Designing a minibinder against alpha-acetolactate decarboxylase from Bacteroidota

Target sequence: MKDVMWKGELHGKIHLDTIKEKKSLYGLGPVEYLSGEVLIINGKSYKSTAVSGTTMKVEESYNINAPFFGYANIPEWREQQLPDSIRTIQQLERYLNQTTTSDKRPFMFRLAGIMQQAKIHVVNLPKGAKVSSPAEAHQGQVNYKVSNEQSDIIGFFSTEHKAIFTHHDSFLHMHLITADRKKMGHLDEMLLKKGTVKLYLPR

Starting binder: MVKYSEEEIKLLREAAKGDGNLSLLPEAFQLYVWRKSGGPLKFYVSPAALEDPEIYRVHLDIVREAVREIDEQEAQ

Co-folded model of the target and the binder:
């Protein structure tokens, strides 16, 4: 190919403000050039960018370009208590696989509750970096810890679309935002606090 | 069982040819996601992102699987 194949991931092709219906809008994806993370929760759009190894900036904005973006308008959710035995990402993955039908995937879901522990990251690709593998897309990525914080998680579950909605070895792709809106990013690890977490599935 | 209209089947079959029409594949993939999820899920992927051969192949394979399922249903 004559052109660099990363133009979509670096260049961004959807401007999120052009999404017409913002009521009940949920969504997630990366910021153009892999320069941050995006989470839309109930019509409010957040962007996170790394500031330092320990701090990030989270701002409310629709003025964002994304090369990939998954989204849905979901005015009503089916709420249920997440079983206390489900605390980790792997346990959640198994649970969703066992309790939902395969003919209605992919689907979006939410969790709300206390993250006893969580690790999130914000992509922060250095300007001009070349990316030819998933590992290279994580160059400059910054990792952050969440401890005992009320948070919302928005995610996709899919068994047939690894590497598009989810990583190639996982059925899940999740972004987390803390209740104070000071931390937001891609969820890598979690330990949910028993008895505090509700699961929301599309009605 | 996922059911597509005649127009939707035409779109999926054209995109499945894999002849380099990058504008058709994002539209076909979005249709697949919407139908497979039962609505309202949408997934945008840019035509420029599909210039990556790995990303292109993954999306094309999914659309081709949808066409195979349609062909199997029609053959019954």
């Amino acid at each position: 190919m004559k052109d660099v194949m990363w133009k979509g991931e670096l260049h961004g092709k959807i401007h999120l403000d052009t999404i017409k219906e913002k009521k009940s809008l949920y969504g997630l994806g990366p910021v153009e050039y892999l320069s941050g993370e995006v989470l839309i929760i109930n019509g409010k759009s957040y962007k996170s960018t790394a500031v330092s190894g320990t701090t990030m900036k989270v701002e409310e904005s629709y003025n964002i370009n994304a090369p990939f973006f998954g989204y849905a308008n979901i005015p009503e959710w089916r709420e249920q208590q997440l079983p206390d035995s489900i605390r980790t990402i792997q346990q959640l993955e198994r649970y969703l696989n066992q309790t939902t039908t395969s003919d209605k995937r992919p689907f979006m879901f939410r969790l709300a509750g206390i993250m006893q522990q969580a690790k999130i990251h914000v992509v922060n690709l250095p300007k001009g970096a070349k990316v030819s593998s998933p590992a290279e897309a994580h160059q400059g990525q910054v990792n952050y810890k969440v401890s005992n914080e009320q948070s919302d998680i928005i995610g996709f579950f899919s068994t047939e679309h690894k590497a598009i909605f989810t990583h190639h070895d996982s059925f899940l792709h999740m972004h987390l935002i803390t209740a104070d809106r000071k931390k937001m990013g891609h969820l890598d690890e979690m330990l949910l606090k028993k008895g505090t977490v509700k699961l929301y599935l599309p009605r | 069982m996922v059911k597509y209209s005649e127009e939707e089947i035409k779109l999926l079959r054209e995109a499945a040819k894999g002849d380099g029409n990058l504008s058709l594949l994002p539209e076909a993939f979005q249709l697949y996601v919407w139908r497979k999820s039962g609505g309202p899920l949408k997934f945008y992927v840019s035509p420029a992102a599909l210039e990556d051969p790995e990303i292109y192949r993954v999306h094309l394979d999914i659309v081709r699987e949808a066409v195979r399922e349609i062909d199997e249903q029609e053959a019954q």

All structures and binding effects described here come from computation, not from measurement.

1. The first round makes the substitution Y44F in the binder's strand. Tyr44 lies against the target's Lys13, Ile14 and Pro67, hydrogen bonds to the Lys13 backbone, and pairs main chain to main chain with Phe69. Predicted binding is unchanged, so the starting design remains the reference, the best design so far. Phe44 loses the bond to Lys13 but keeps the rest and reaches target Gly8 and Glu9, suggesting that the hydroxyl is dispensable.

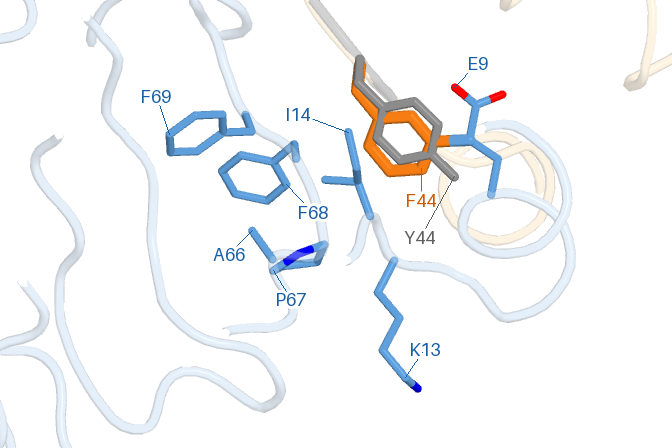
Y44F near target Lys13, Ile14, Pro67 and Phe69, with the old side chain gray, the new one orange and target residues blue. Throughout, dashed lines are the polar contacts of just the one model drawn; the text follows the consensus of the predictions, so the two can differ.

2. Y32R is combined with Y44F. Tyr32, in the binder's second helix, hydrogen bonds to target His161, while Tyr44 sits as before. Predicted affinity is lower, and the pair is dropped. The complex cannot be modelled reliably, but since Y44F alone makes no difference, the likelier cause is trading the ring at 32 for a flexible, charged arginine.

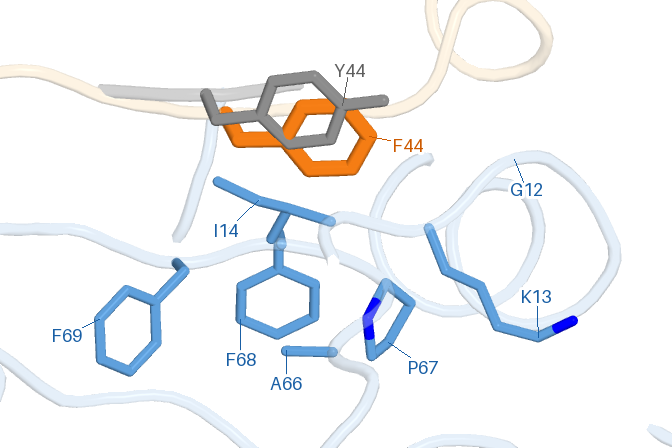
Y44F beside target Lys13, Ile14, Pro67 and Phe69.

3. F43L alters a strand residue that nestles among the target's Phe68, Phe69, Gly70, Ile164 and Phe165. Predicted affinity holds level, and the reference stands. Leu43 retains only Phe68 and Phe165, while binder Leu41 now also meets Phe165. A smaller hydrophobic side chain apparently suffices on this greasy patch.

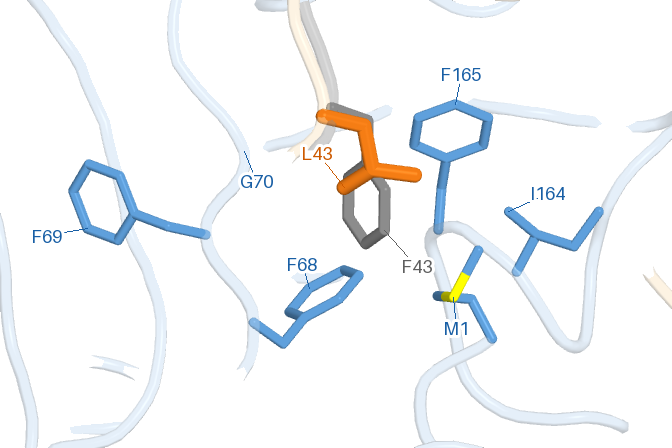
F43L among target Phe68, Phe69, Ile164 and Phe165.

4. F43E comes with A48G and D52K. Phe43 occupies that hydrophobic patch, whereas Ala48, in the third helix, and Asp52, in a loop, have no lasting contact with the target. Predicted binding is sharply reduced, and none is kept. No trustworthy placement emerges. Burying a carboxylate among nonpolar groups is a plausible cause, although the other substitutions may contribute.

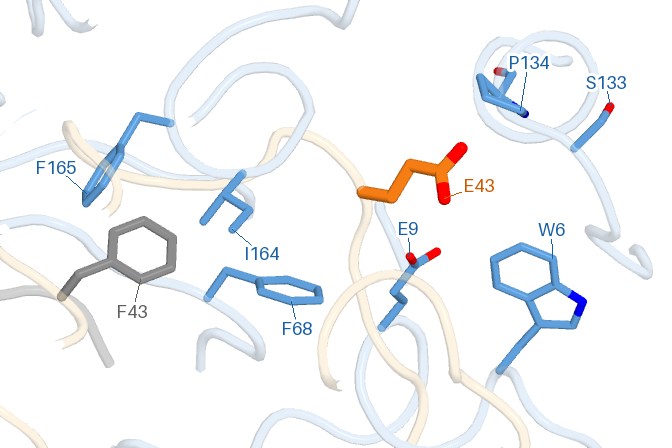
F43E, overlaid on the earlier design's pose, near target Phe68, Ile164 and Phe165.

5. This round pairs K42W with E51I. Binder Lys42 rests against target Tyr71 and shares a backbone hydrogen bond with it; Glu51, in the third helix, makes no consistent contact. Together they are expected to hurt, and both are discarded. The binder's position becomes too uncertain for contacts to explain why.

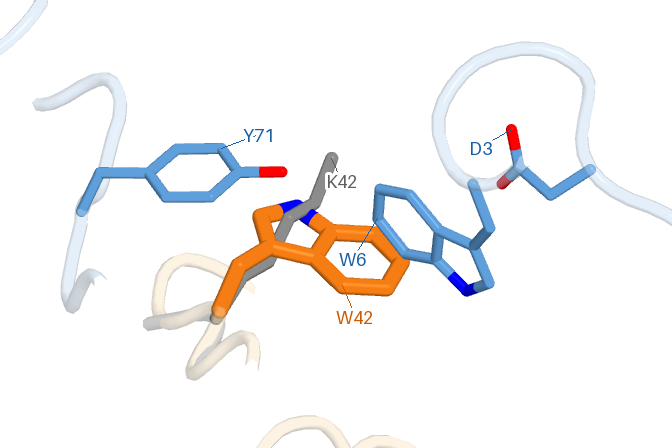
K42W near target Asp3, Trp6 and Tyr71.

6. Y32W and F43Y replace the binder's hydrogen-bond partner for target His161 and its ring on the hydrophobic patch. Predicted affinity increases, making this the new reference. Trp32 lies against target Pro106 and His161, and Tyr43 against Phe69, Ile164 and Phe165. The binder resettles: its Lys36 forms a salt bridge with target Glu160, Tyr44 reaches Glu9, and Pro47 reaches Leu10. The larger rings may fill the interface better, but neither can be credited separately.

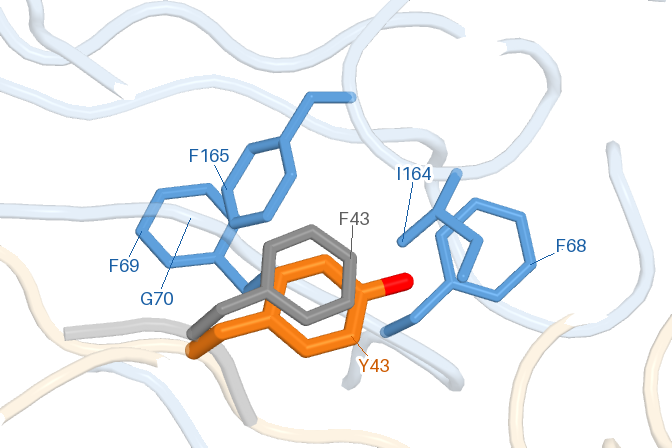
F43Y among target Phe68, Phe69, Ile164 and Phe165.

7. H59Y changes a residue of the binder's fourth helix that leans on target Ile164. There is no appreciable change in predicted binding, and it is not adopted. Tyr59 meets the same isoleucine, so either ring seems adequate. As the binder repositions, its Tyr43 gains target Phe68 and Gly70 while its Pro47 leaves Leu10.

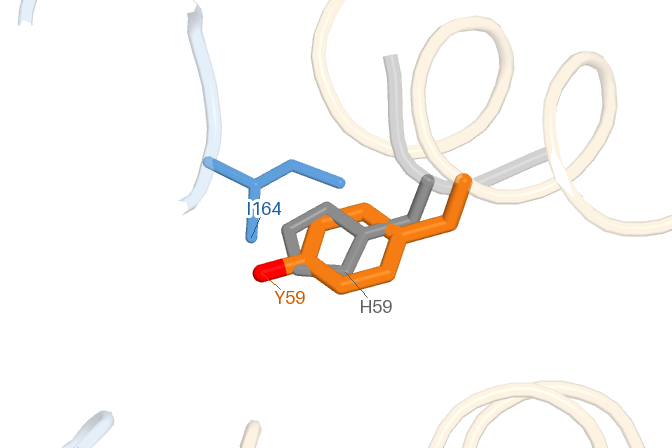
H59Y next to target Ile164.

8. V58A trims the neighboring binder residue, which also touches target Ile164. Predicted affinity stays about the same, and the reference keeps valine. Ala58 still reaches Ile164, so the extra bulk probably adds little.

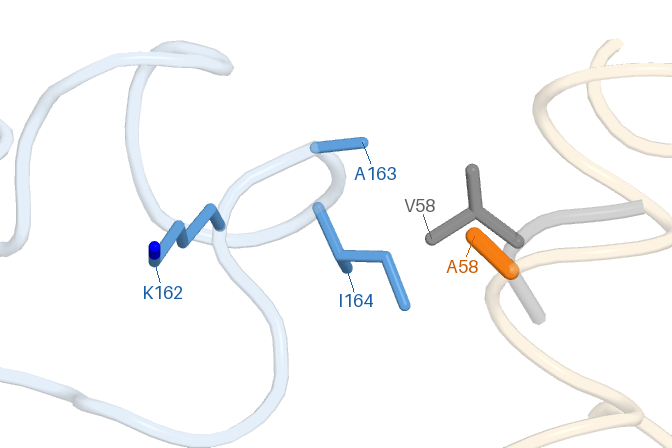
V58A near target Lys162, Ala163 and Ile164.

9. D52S removes a charge from a binder loop that only grazes target Val131 and Ser133. Predicted binding is unchanged, so Asp52 stays. Ser52 has no persistent partner. In a shifted arrangement, binder Pro40 meets target Ala72 and Ile74, while Tyr44 loses Glu9 and Ser46 loses its hydrogen bond to Pro67. These changes may offset one another.

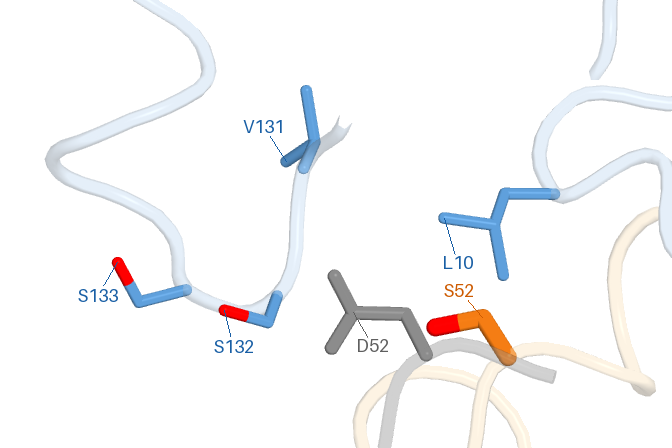
D52S near target Val131, Ser132 and Ser133.

10. P26A, K36A and H59Y are made together. In the second helix, Pro26 has no regular target partner and Lys36 forms the salt bridge with target Glu160; His59 touches target Ile164. Predicted binding is improved, and all three enter the reference. Ala26 stays clear of the target, Ala36 skims its Lys104, Arg105 and Pro106, and Tyr59 keeps Ile164. Binder Ser37 gains Pro106, though Ser46 loses its bond to Pro67. Because H59Y alone is neutral, the alanines are probably involved, perhaps by steadying the helix or removing a positive charge near the target's basic loop.

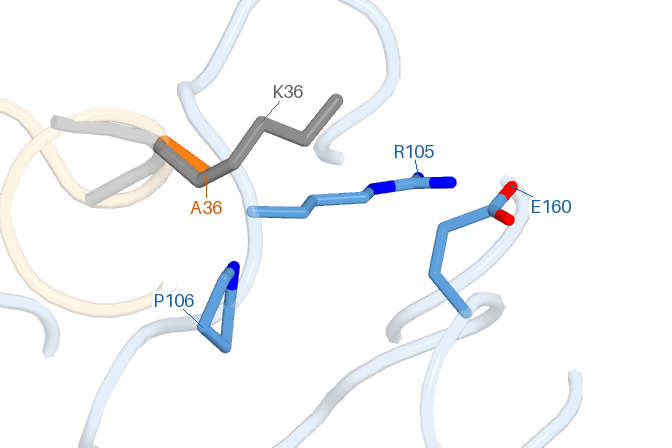
K36A near target Arg105, Pro106 and Glu160.

11. E65D shortens an acidic side chain in the fourth helix that brushes target Glu160. Predicted affinity is essentially unmoved, and the substitution is set aside. Asp65 hydrogen bonds to target His161, but nearby Glu160 carries the same charge, and repulsion may cancel the benefit. Binder Ser37 also leaves Pro106.

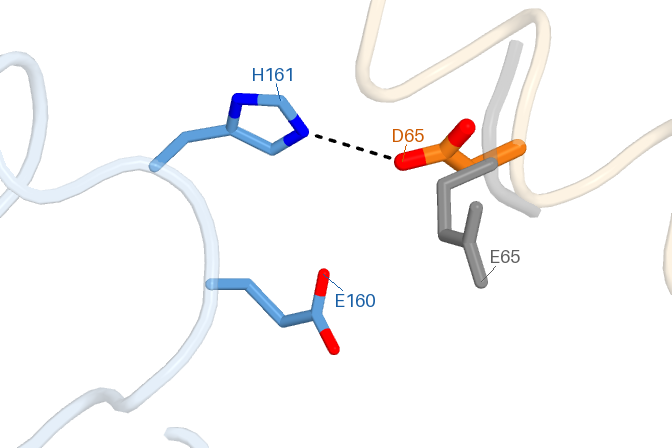
E65D beside target Glu160 and His161.

12. Q30V and A36D both fall in the second helix, where Gln30 lightly contacts target Met5 and Trp6, and Ala36 skims Lys104 to Pro106. Predicted affinity decreases steeply, and the reference stands. Val30 rests on Met5, Asp36 makes a backbone hydrogen bond to Lys104, and binder Tyr43 bonds to the target's Ile164 backbone. However, the binder moves, its Trp32 losing Pro106 and Glu160 and its Ser37 losing Pro106. The new bonds apparently cannot repay the lost packing, whichever substitution is responsible.

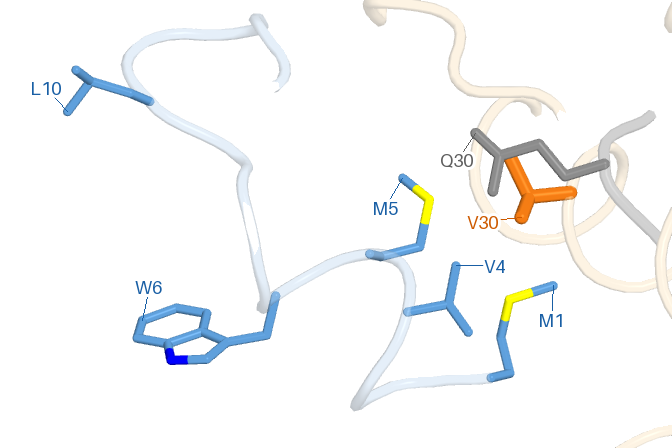
Q30V near target Met5, Trp6 and Leu10.

13. I62V removes a methyl group from a fourth-helix residue lying against target Glu160 and His161. Predicted affinity is higher, and Val62 joins the reference. It keeps His161 and lets go of Glu160. The shorter side chain may fit this loop more comfortably, without pressing a nonpolar group against a carboxylate.

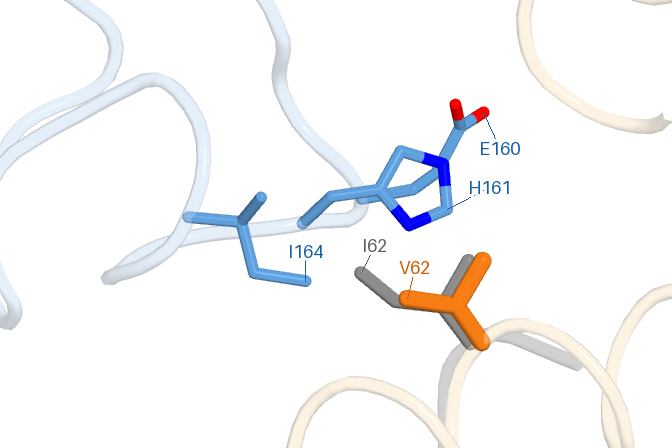
I62V near target Glu160, His161 and Ile164.

14. E8L is paired with L41M. Glu8, in the first helix, has no stable target contact, while Leu41, just before the strand, sits against target Pro106 and Phe156. The pair is expected to hurt badly and is dropped. Leu8 stays off the target, Met41 keeps both partners and adds Phe107, and binder Ala49 gains Phe68. These contacts do not explain the loss.

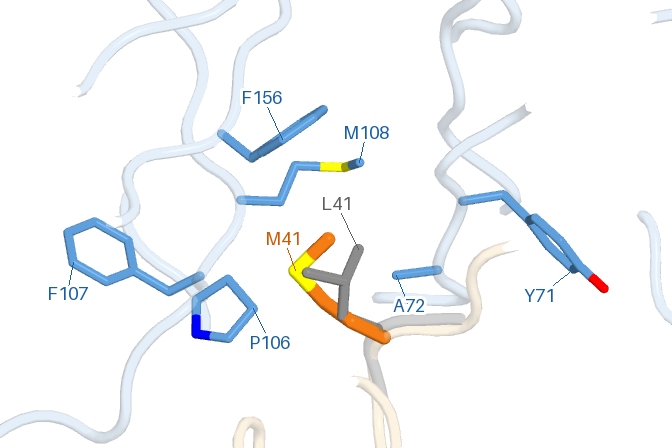
L41M near target Pro106, Phe107 and Phe156.

15. S37D accompanies L41I. Ser37, in the second helix, is in marginal contact with target Lys104 to Pro106, and Leu41 touches Pro106 and Phe156. Predicted binding is greatly reduced, so neither is retained. Asp37 remains marginal, and Ile41 adds target Phe107. The binder shifts, parting its Phe29 from Phe165, Trp32 from Pro106, and Val45 from Phe68. Both replacements for Leu41 reach Phe107 in designs that fare poorly, hinting that leucine's shape matters, though neither is tested alone.

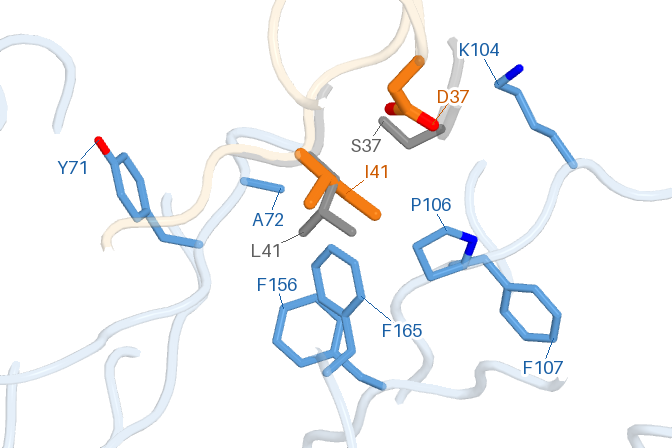
L41I and S37D near target Lys104, Pro106, Phe107 and Phe156.

16. A49V enlarges a third-helix residue that has no sustained target contact in the reference. Predicted affinity increases, and the substitution is carried forward. Val49 just reaches target Pro67 and Phe68, and binder Tyr43 gains Phe68 while Phe29 loses Phe165. The added bulk may help enclose the Phe68 ring.

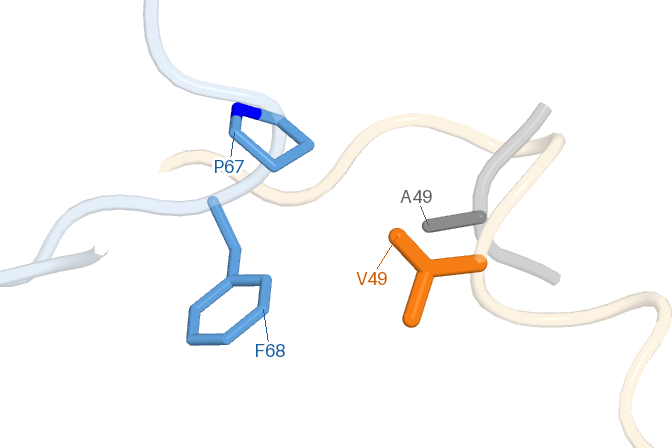
A49V beside target Pro67 and Phe68.

17. S37T adds a methyl group to the binder serine that brushes target Lys104 to Pro106. Predicted affinity is lower, so serine stays. Thr37 settles against Pro106, and the binder moves. Its Phe29 gains target Phe165, Pro40 gains Ala72, and Trp32 trades Glu160 for His161, but Tyr43 loses Phe68 and Val58 loses His161. The branched side chain may nudge the binder out of a better fit.

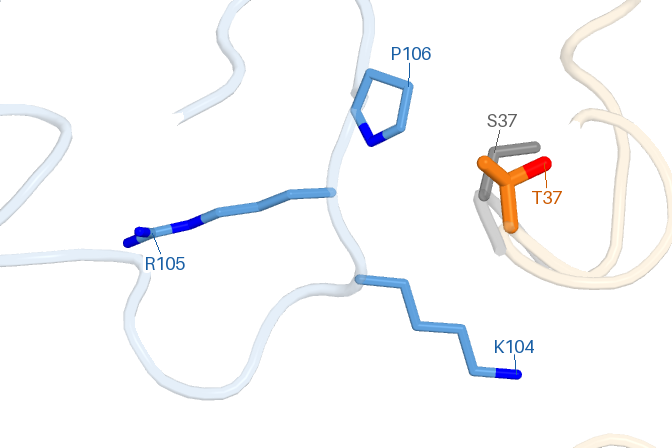
S37T near target Lys104, Arg105 and Pro106.

The best design comes from round 16 and carries P26A, Y32W, K36A, F43Y, A49V, H59Y and I62V. Its interface is modelled with confidence, and its predicted binding is far better than the starting design's.

Final binder: MVKYSEEEIKLLREAAKGDGNLSLLAEAFQLWVWRASGGPLKYYVSPAVLEDPEIYRVYLDVVREAVREIDEQEAQ

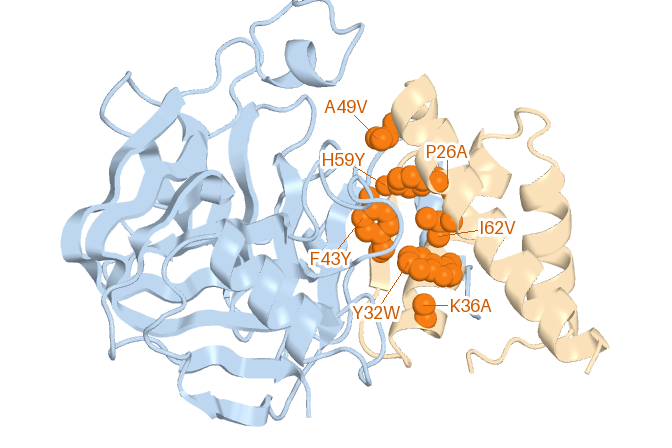
The final complex, with the target pale blue, the binder pale orange and side chains that differ from the start as orange spheres.

The predictions favor a binder that pairs its backbone with the target's, through Lys42 to Tyr71, Tyr44 to Phe69 and Ser46 to Pro67, and covers the nonpolar surface alongside. Binder position 43 suits an aromatic or leucine side chain against target Phe68 and Phe165, and position 44 accepts either tyrosine or phenylalanine. Binder Phe29, Val33, Val45 and Val49 extend the cover over target Ile164, Phe165 and Phe68. The favored design has tryptophan at 32 and leucine at 41 against target Pro106, small residues at 36 and 37, and valine at 62 against His161, while 52, 58, 59 and 65 tolerate the changes tried.

The predictions argue against threonine at 37 and probably arginine at 32. Less certainly, because they come with other substitutions, they discourage acids at 36, 37 or 43, valine at 30, tryptophan at 42 and replacing Leu41. Overall, they favor a snug hydrophobic fit over added hydrogen bonds or salt bridges.